Mutating an antibody against a YkuS family protein

The target, a YkuS family protein from Bacillota: MAKKIAVEENLTGLRELLRKQGYTVVNPGGDENVLAMVITGLDNNTMNMQDITTKVPVIDAAGKTPDQILARIRELG

The starting antibody Fv, with heavy (HC) and light (LC) chains each numbered sequentially: VH: EVQLQQSGAELVRPGASVKLSCTASGFTITNSFMHWVKQRPEQGLEWIGRIDPRNGDTRYAPKFQDKATITADTSSNTAYLQLSSLTSEDTAVYYCTRSGVSLLAGEAYWGQGTTLTVSS VL: DIQMTQTTSSLSASLGDRVTISCRASQDIFNFLNWYQQKPDGTVKLLIYYASNLDSGVPSRFSGSGSGTDYSLTISNLEQEDIATYFCQQYFSETLTFGGGTKLEIK

All structures and binding effects here are computed predictions, with no experimental measurements behind them.

1. Q: What does tyrosine in place of LC Glu94, in CDR-L3, do to the starting design? A: It is predicted to impair binding greatly. Glu94 lies against the target's Gln68 and hydrogen-bonds to it, whereas the mutant cannot be placed reliably on the target. A bulky ring is probably a poor substitute for a flexible carboxylate that pairs well with a glutamine amide.

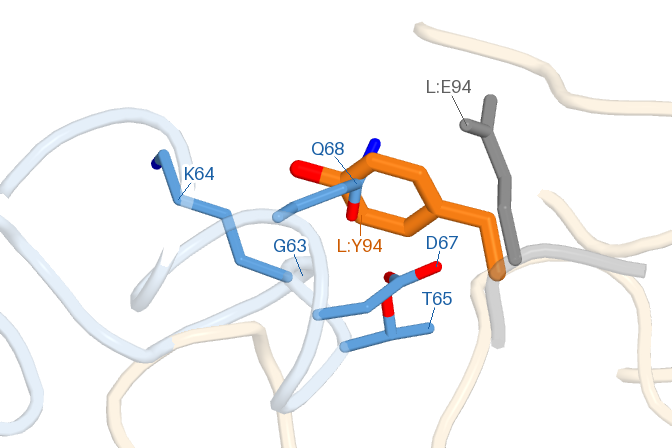
Tyrosine in place of LC Glu94, overlaid on the earlier pose near target Thr65, Asp67 and Gln68, with the old side chain gray, the new one orange and the target's residues blue. Here and below, any dashes link polar atoms that lie close in one sampled model; the discussion ignores those that don't recur across predictions.

2. Q: How about glutamine in place of HC Arg59 (CDR-H2), with tyrosine in place of LC Phe92 (CDR-L3)? A: Predicted affinity is higher, and both mutations enter the current lead. Arg59 has no consistent partner, while Gln59 grazes the target's Gln68. Tyr92 keeps the phenylalanine's contacts with target Leu17, Pro66 and Asp67, including a hydrogen bond between the backbones at Asp67. LC Glu94 also gains a backbone hydrogen bond to Asp67. That may help, but neither mutation can be credited alone.

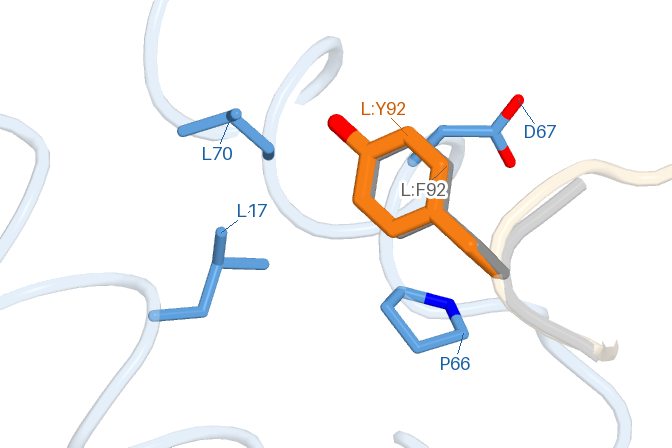
Tyrosine in place of LC Phe92, with target Leu17, Pro66 and Asp67.

3. Q: What follows from isoleucine in place of both LC Phe30 (CDR-L1) and LC Leu96 (CDR-L3)? A: The calculation strongly disfavors the pair. In the current lead, Phe30 rests on the target's helical Leu17 and Lys20, and Leu96 just reaches Thr65. The mutant's position is uncertain. Losing the broad ring is a plausible cause, although Ile96 may contribute.

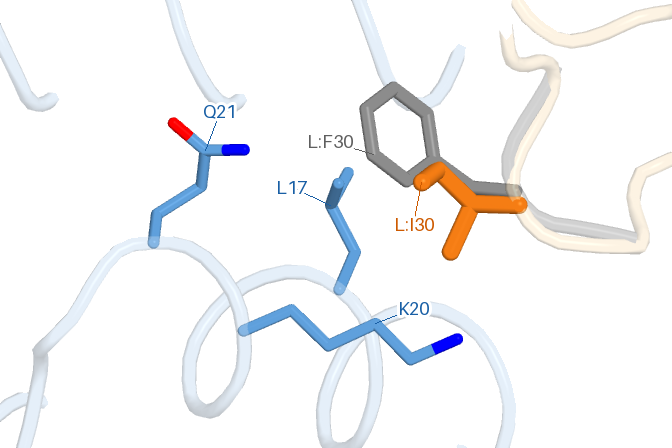
Isoleucine in place of LC Phe30, with target Leu17, Lys20 and Gln21.

4. Q: And valine in place of HC Ser102 (CDR-H3), with leucine in place of LC Ser93 (CDR-L3)? A: This mutant is far inferior by the score. Ser102 has no regular contact with the target, Ser93 only brushes its Thr65 and Asp67, and no dependable binding mode emerges once they are replaced. Such light contacts explain little, though larger, greasier side chains might disturb the loops.

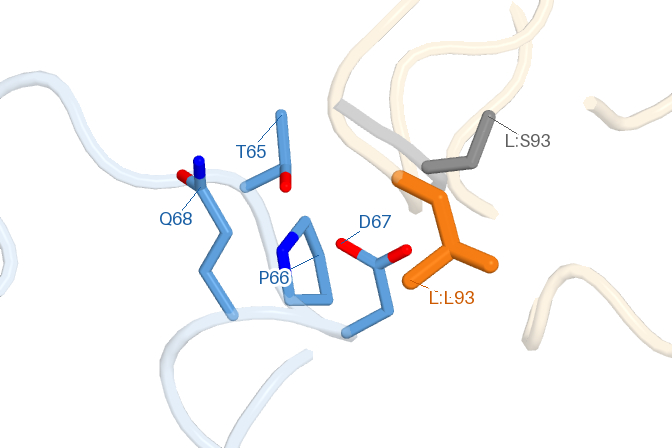
Leucine in place of LC Ser93, overlaid on the earlier pose near target Thr65 and Asp67.

5. Q: What about arginine in place of HC Gln59, with leucine in place of LC Phe30? A: Predicted affinity is much lower. The mutant has no well-defined placement, so neither Gln59's light touch on target Gln68 nor Phe30's contacts with Leu17 and Lys20 have a clear replacement. The starting design docks with Arg59, which casts more suspicion on Leu30. As with isoleucine, an aliphatic side chain may cover the helix less well than a ring.

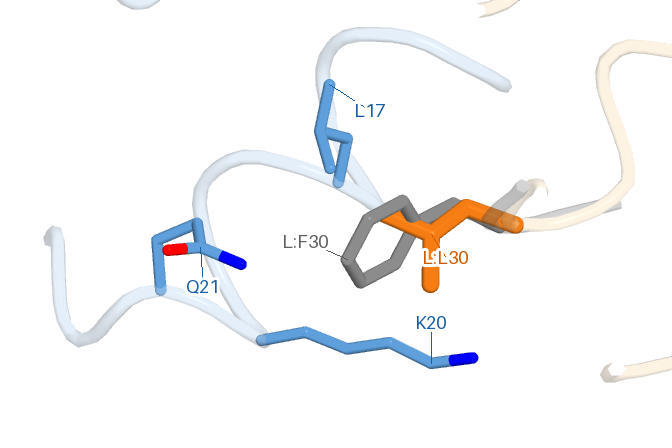
Leucine in place of LC Phe30, with target Leu17, Lys20 and Gln21.

6. Q: What happens with alanine in place of LC Phe32 (CDR-L1) and histidine in place of LC Tyr50 (CDR-L2)? A: Together they are predicted to weaken binding sharply. Phe32 spans the target's Gly13, Leu17 and Pro66, while Tyr50 covers Gly13 and hydrogen-bonds to Glu16. The mutant's docking is unresolved. Glycine leaves a flat patch on a helix that suits large rings, and shrinking both side chains probably uncovers it.

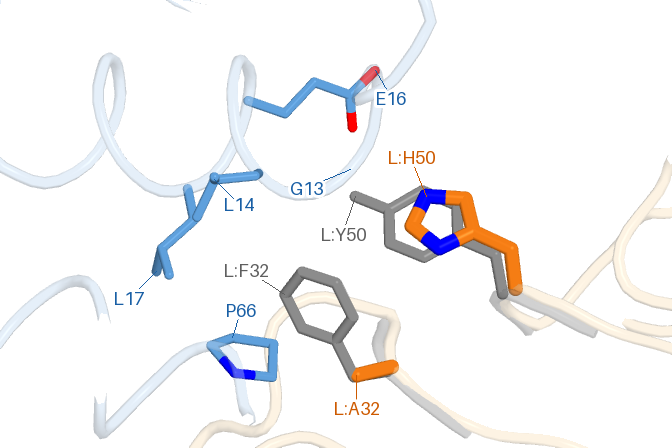
Alanine in place of LC Phe32 and histidine in place of LC Tyr50, overlaid on the earlier pose near target Gly13, Glu16, Leu17 and Pro66.

7. Q: How does aspartate in place of LC Ser93 fare? A: It is disfavored by the calculation. Where serine lightly meets target Thr65 and Asp67, aspartate puts a second negative charge near Asp67. Neighboring LC Glu94 also loses its backbone hydrogen bond to that residue. Repulsion likely nudges the loop out of position.

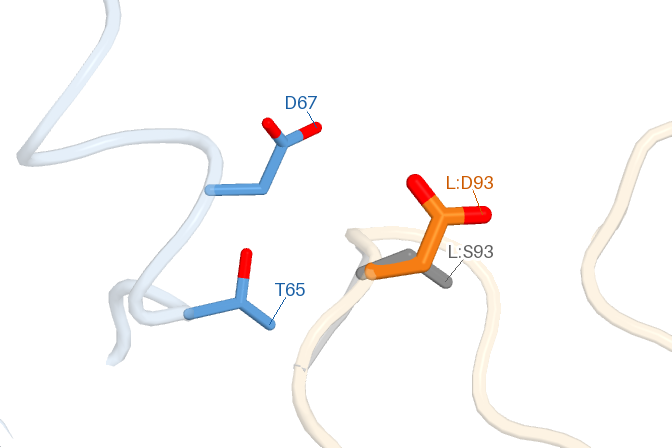
Aspartate in place of LC Ser93, with target Thr65 and Asp67.

8. Q: What comes of phenylalanine in place of LC Tyr91 (CDR-L3), with aspartate in place of LC Glu94? A: The pair is predicted to impair binding severely. Either ring at 91 skims target Thr65 and Pro66. Asp94 still touches Gln68, but it loses glutamate's hydrogen bond to that residue and the backbone bonds to Thr65 and Asp67, and its charge sits near Asp67. HC Leu103 gains contact with Thr65, which does not compensate. The shorter acid is the likelier culprit, though it is not tested alone.

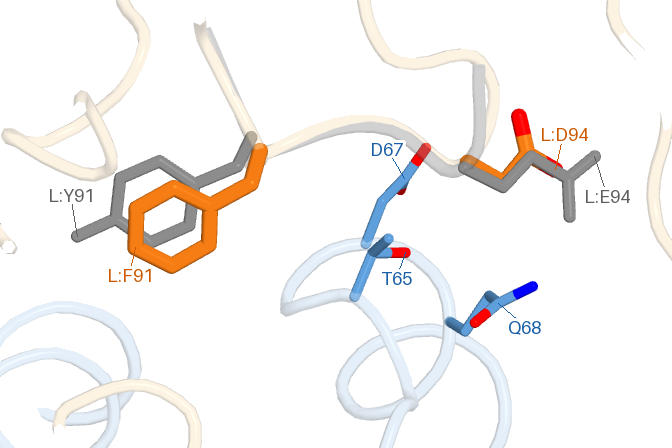
Phenylalanine in place of LC Tyr91 and aspartate in place of LC Glu94, with target Thr65, Asp67 and Gln68.

9. Q: What is the effect of aspartate in place of LC Phe32? A: Predicted affinity falls a long way. The ring's contacts with target Gly13, Leu17 and Pro66 give way to a complex that cannot be modelled reliably. This single mutation shows that the position matters in its own right, presumably because a small, charged group is ill suited to a nonpolar patch.

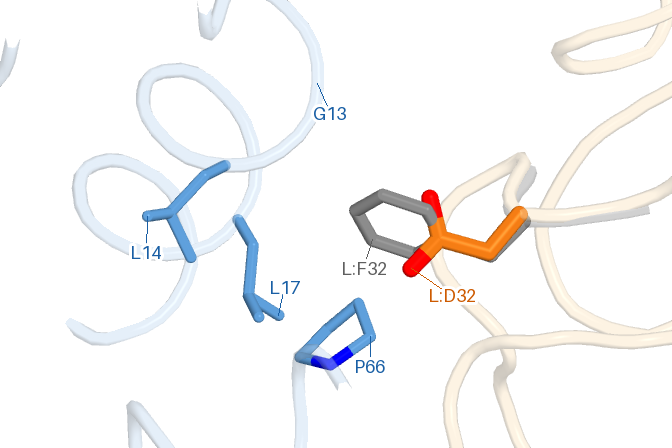
Aspartate in place of LC Phe32, overlaid on the earlier pose near target Gly13, Leu17 and Pro66.

10. Q: How about leucine in place of HC Phe33 (CDR-H1), with phenylalanine in place of LC Tyr92? A: This mutant is predicted to strengthen binding and becomes the current lead, keeping both mutations. Phe33 touches target Ala62 and Gly63, but Leu33 touches only Gly63, and HC Leu103 now rests against Thr65. The restored Phe92 makes the same contacts as tyrosine, suggesting that the ring matters more than the hydroxyl. A smaller residue at 33 may let the heavy chain settle better, although the two effects are not separated here.

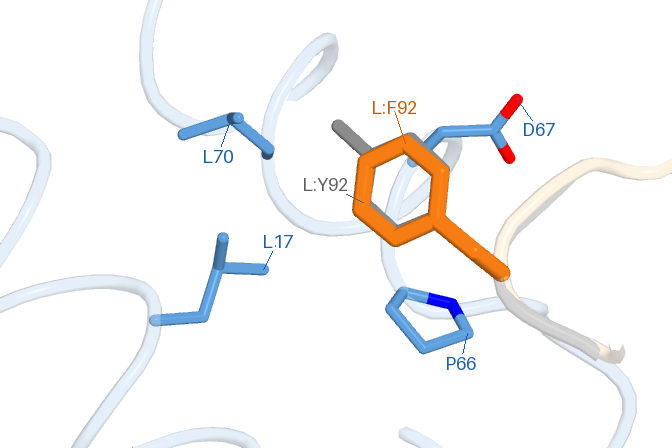
Phenylalanine in place of LC Tyr92, with target Leu17, Pro66 and Asp67.

11. Q: What results from alanine in place of LC Phe32, with leucine in place of LC Glu94? A: By the score, the mutant is greatly inferior. Phe32's cover over target Gly13, Leu17 and Pro66 is removed, along with the Glu94 side chain that hydrogen-bonds to Gln68, and no clear docking remains. Both positions have already proved sensitive in the calculation, so either mutation could be responsible.

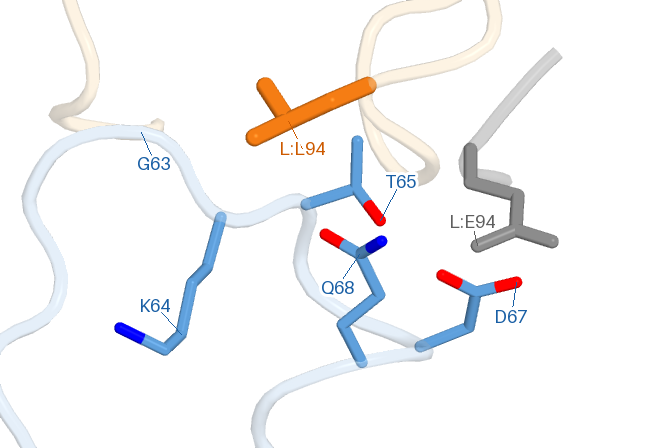
Leucine in place of LC Glu94, overlaid on the earlier pose near target Asp67 and Gln68.

12. Q: And threonine in place of both LC Tyr91 and LC Ser93? A: Predicted affinity is about the same, and the current lead stays. Thr91 skims target Thr65 and Pro66 just as tyrosine does, so a ring seems unnecessary there. Thr93 meets Asp67 more fully than serine does, with no net gain for the pair. A small, neutral, polar residue appears acceptable beside that acid.

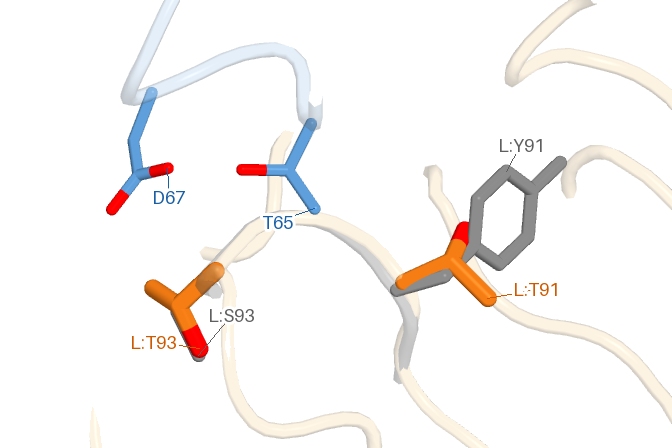
Threonine in place of LC Tyr91 and LC Ser93, with target Thr65 and Asp67.

13. Q: What does tyrosine in place of HC Asp52, in CDR-H2, do? A: It is predicted to improve binding, and Tyr52 joins the current lead. Aspartate has no lasting contact with the target, whereas tyrosine lies against Ala62. The ring probably helps by burying that small nonpolar residue, which HC Leu33 does not reach.

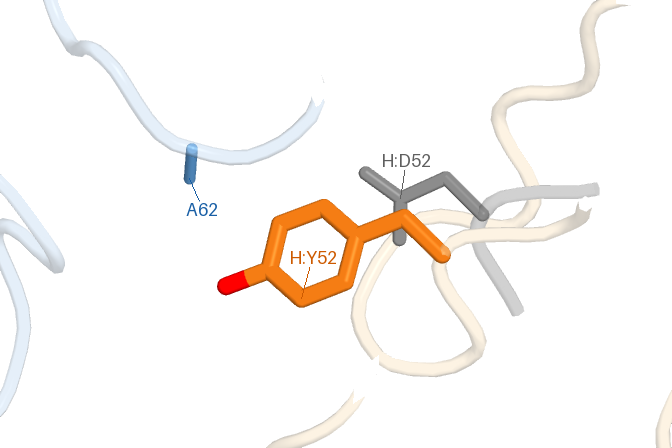
Tyrosine in place of HC Asp52, with target Ala62.

14. Q: What about histidine in place of HC Arg50 (CDR-H2), with phenylalanine in place of HC Leu104 (CDR-H3)? A: The calculation shows little preference, and the current lead is retained. Arg50 lies against target Gly63 and hydrogen-bonds to its backbone, while His50 only grazes it. Leu104 nestles against Leu11, Leu14 and Pro66, while Phe104 finds no consistent partner. These lost contacts do not explain the even outcome.

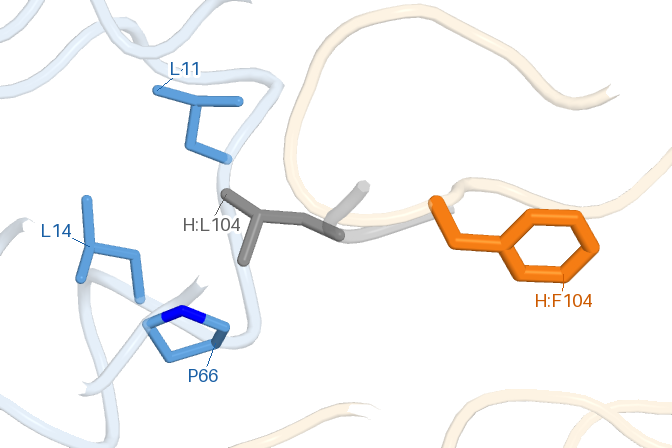
Phenylalanine in place of HC Leu104, with target Leu11, Leu14 and Pro66.

15. Q: What happens with phenylalanine in place of HC Leu33? A: This reversion is predicted to weaken binding greatly, so Leu33 stays. Both side chains touch target Gly63, and the contacts offer no clear explanation. Phe33 does not regain its earlier contact with Ala62 and may crowd HC Tyr52, which now sits there. Leucine's advantage is isolated only in this background.

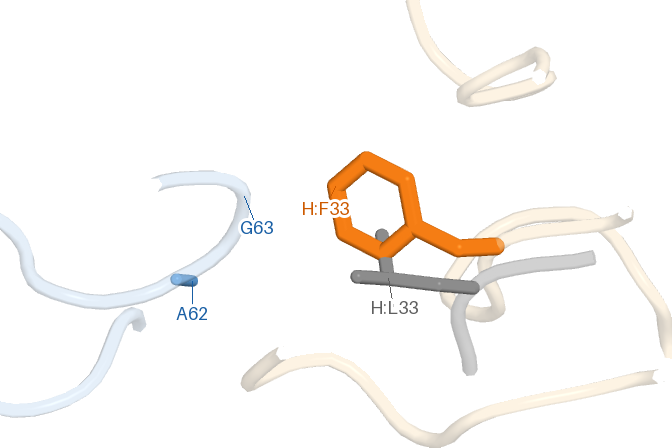
Phenylalanine in place of HC Leu33, with target Ala62 and Gly63.

The best design overall is mutant 13, which is far superior to the start by the score and has a confidently predicted interface. It carries leucine in place of HC Phe33, tyrosine in place of HC Asp52 and glutamine in place of HC Arg59, with the original light chain.

Its sequence: VH: EVQLQQSGAELVRPGASVKLSCTASGFTITNSLMHWVKQRPEQGLEWIGRIYPRNGDTQYAPKFQDKATITADTSSNTAYLQLSSLTSEDTAVYYCTRSGVSLLAGEAYWGQGTTLTVSS VL: DIQMTQTTSSLSASLGDRVTISCRASQDIFNFLNWYQQKPDGTVKLLIYYASNLDSGVPSRFSGSGSGTDYSLTISNLEQEDIATYFCQQYFSETLTFGGGTKLEIK

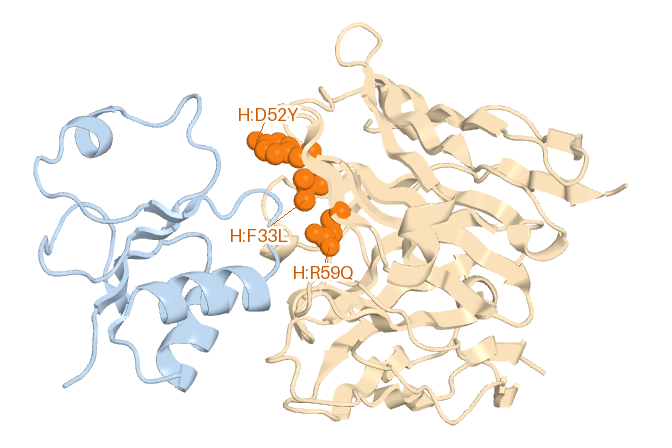
The final complex, with the target pale blue, the binder pale orange and the side chains that differ from the start shown as orange spheres.

So what does this target want? The predictions favor aromatic rings over the surface formed by its Gly13, Leu17, Lys20 and Pro66: phenylalanine at LC 30 and 32, tyrosine at LC 50 with its bond to Glu16, and either ring at LC 92. Of these, only position 32 is tested alone. They also favor glutamate at LC 94, long enough to hydrogen-bond to the target's Gln68, and a small, neutral residue at LC 93.

On the heavy chain, the predictions favor Tyr52 against target Ala62, paired with Leu33 over Gly63. The modelled interface also includes a backbone hydrogen bond from HC Val101 to Gly63, HC Leu103 against Thr65 and a salt bridge from HC Arg54 to Asp43, none of them probed by mutating those binder residues. HC Arg50 and Leu104 make contacts but appear replaceable as a pair. The changes to avoid, by these calculations, are shrinking the light chain's rings over the helix, bringing negative charge close to the target's Asp67, replacing LC Glu94, and combining phenylalanine at HC 33 with Tyr52.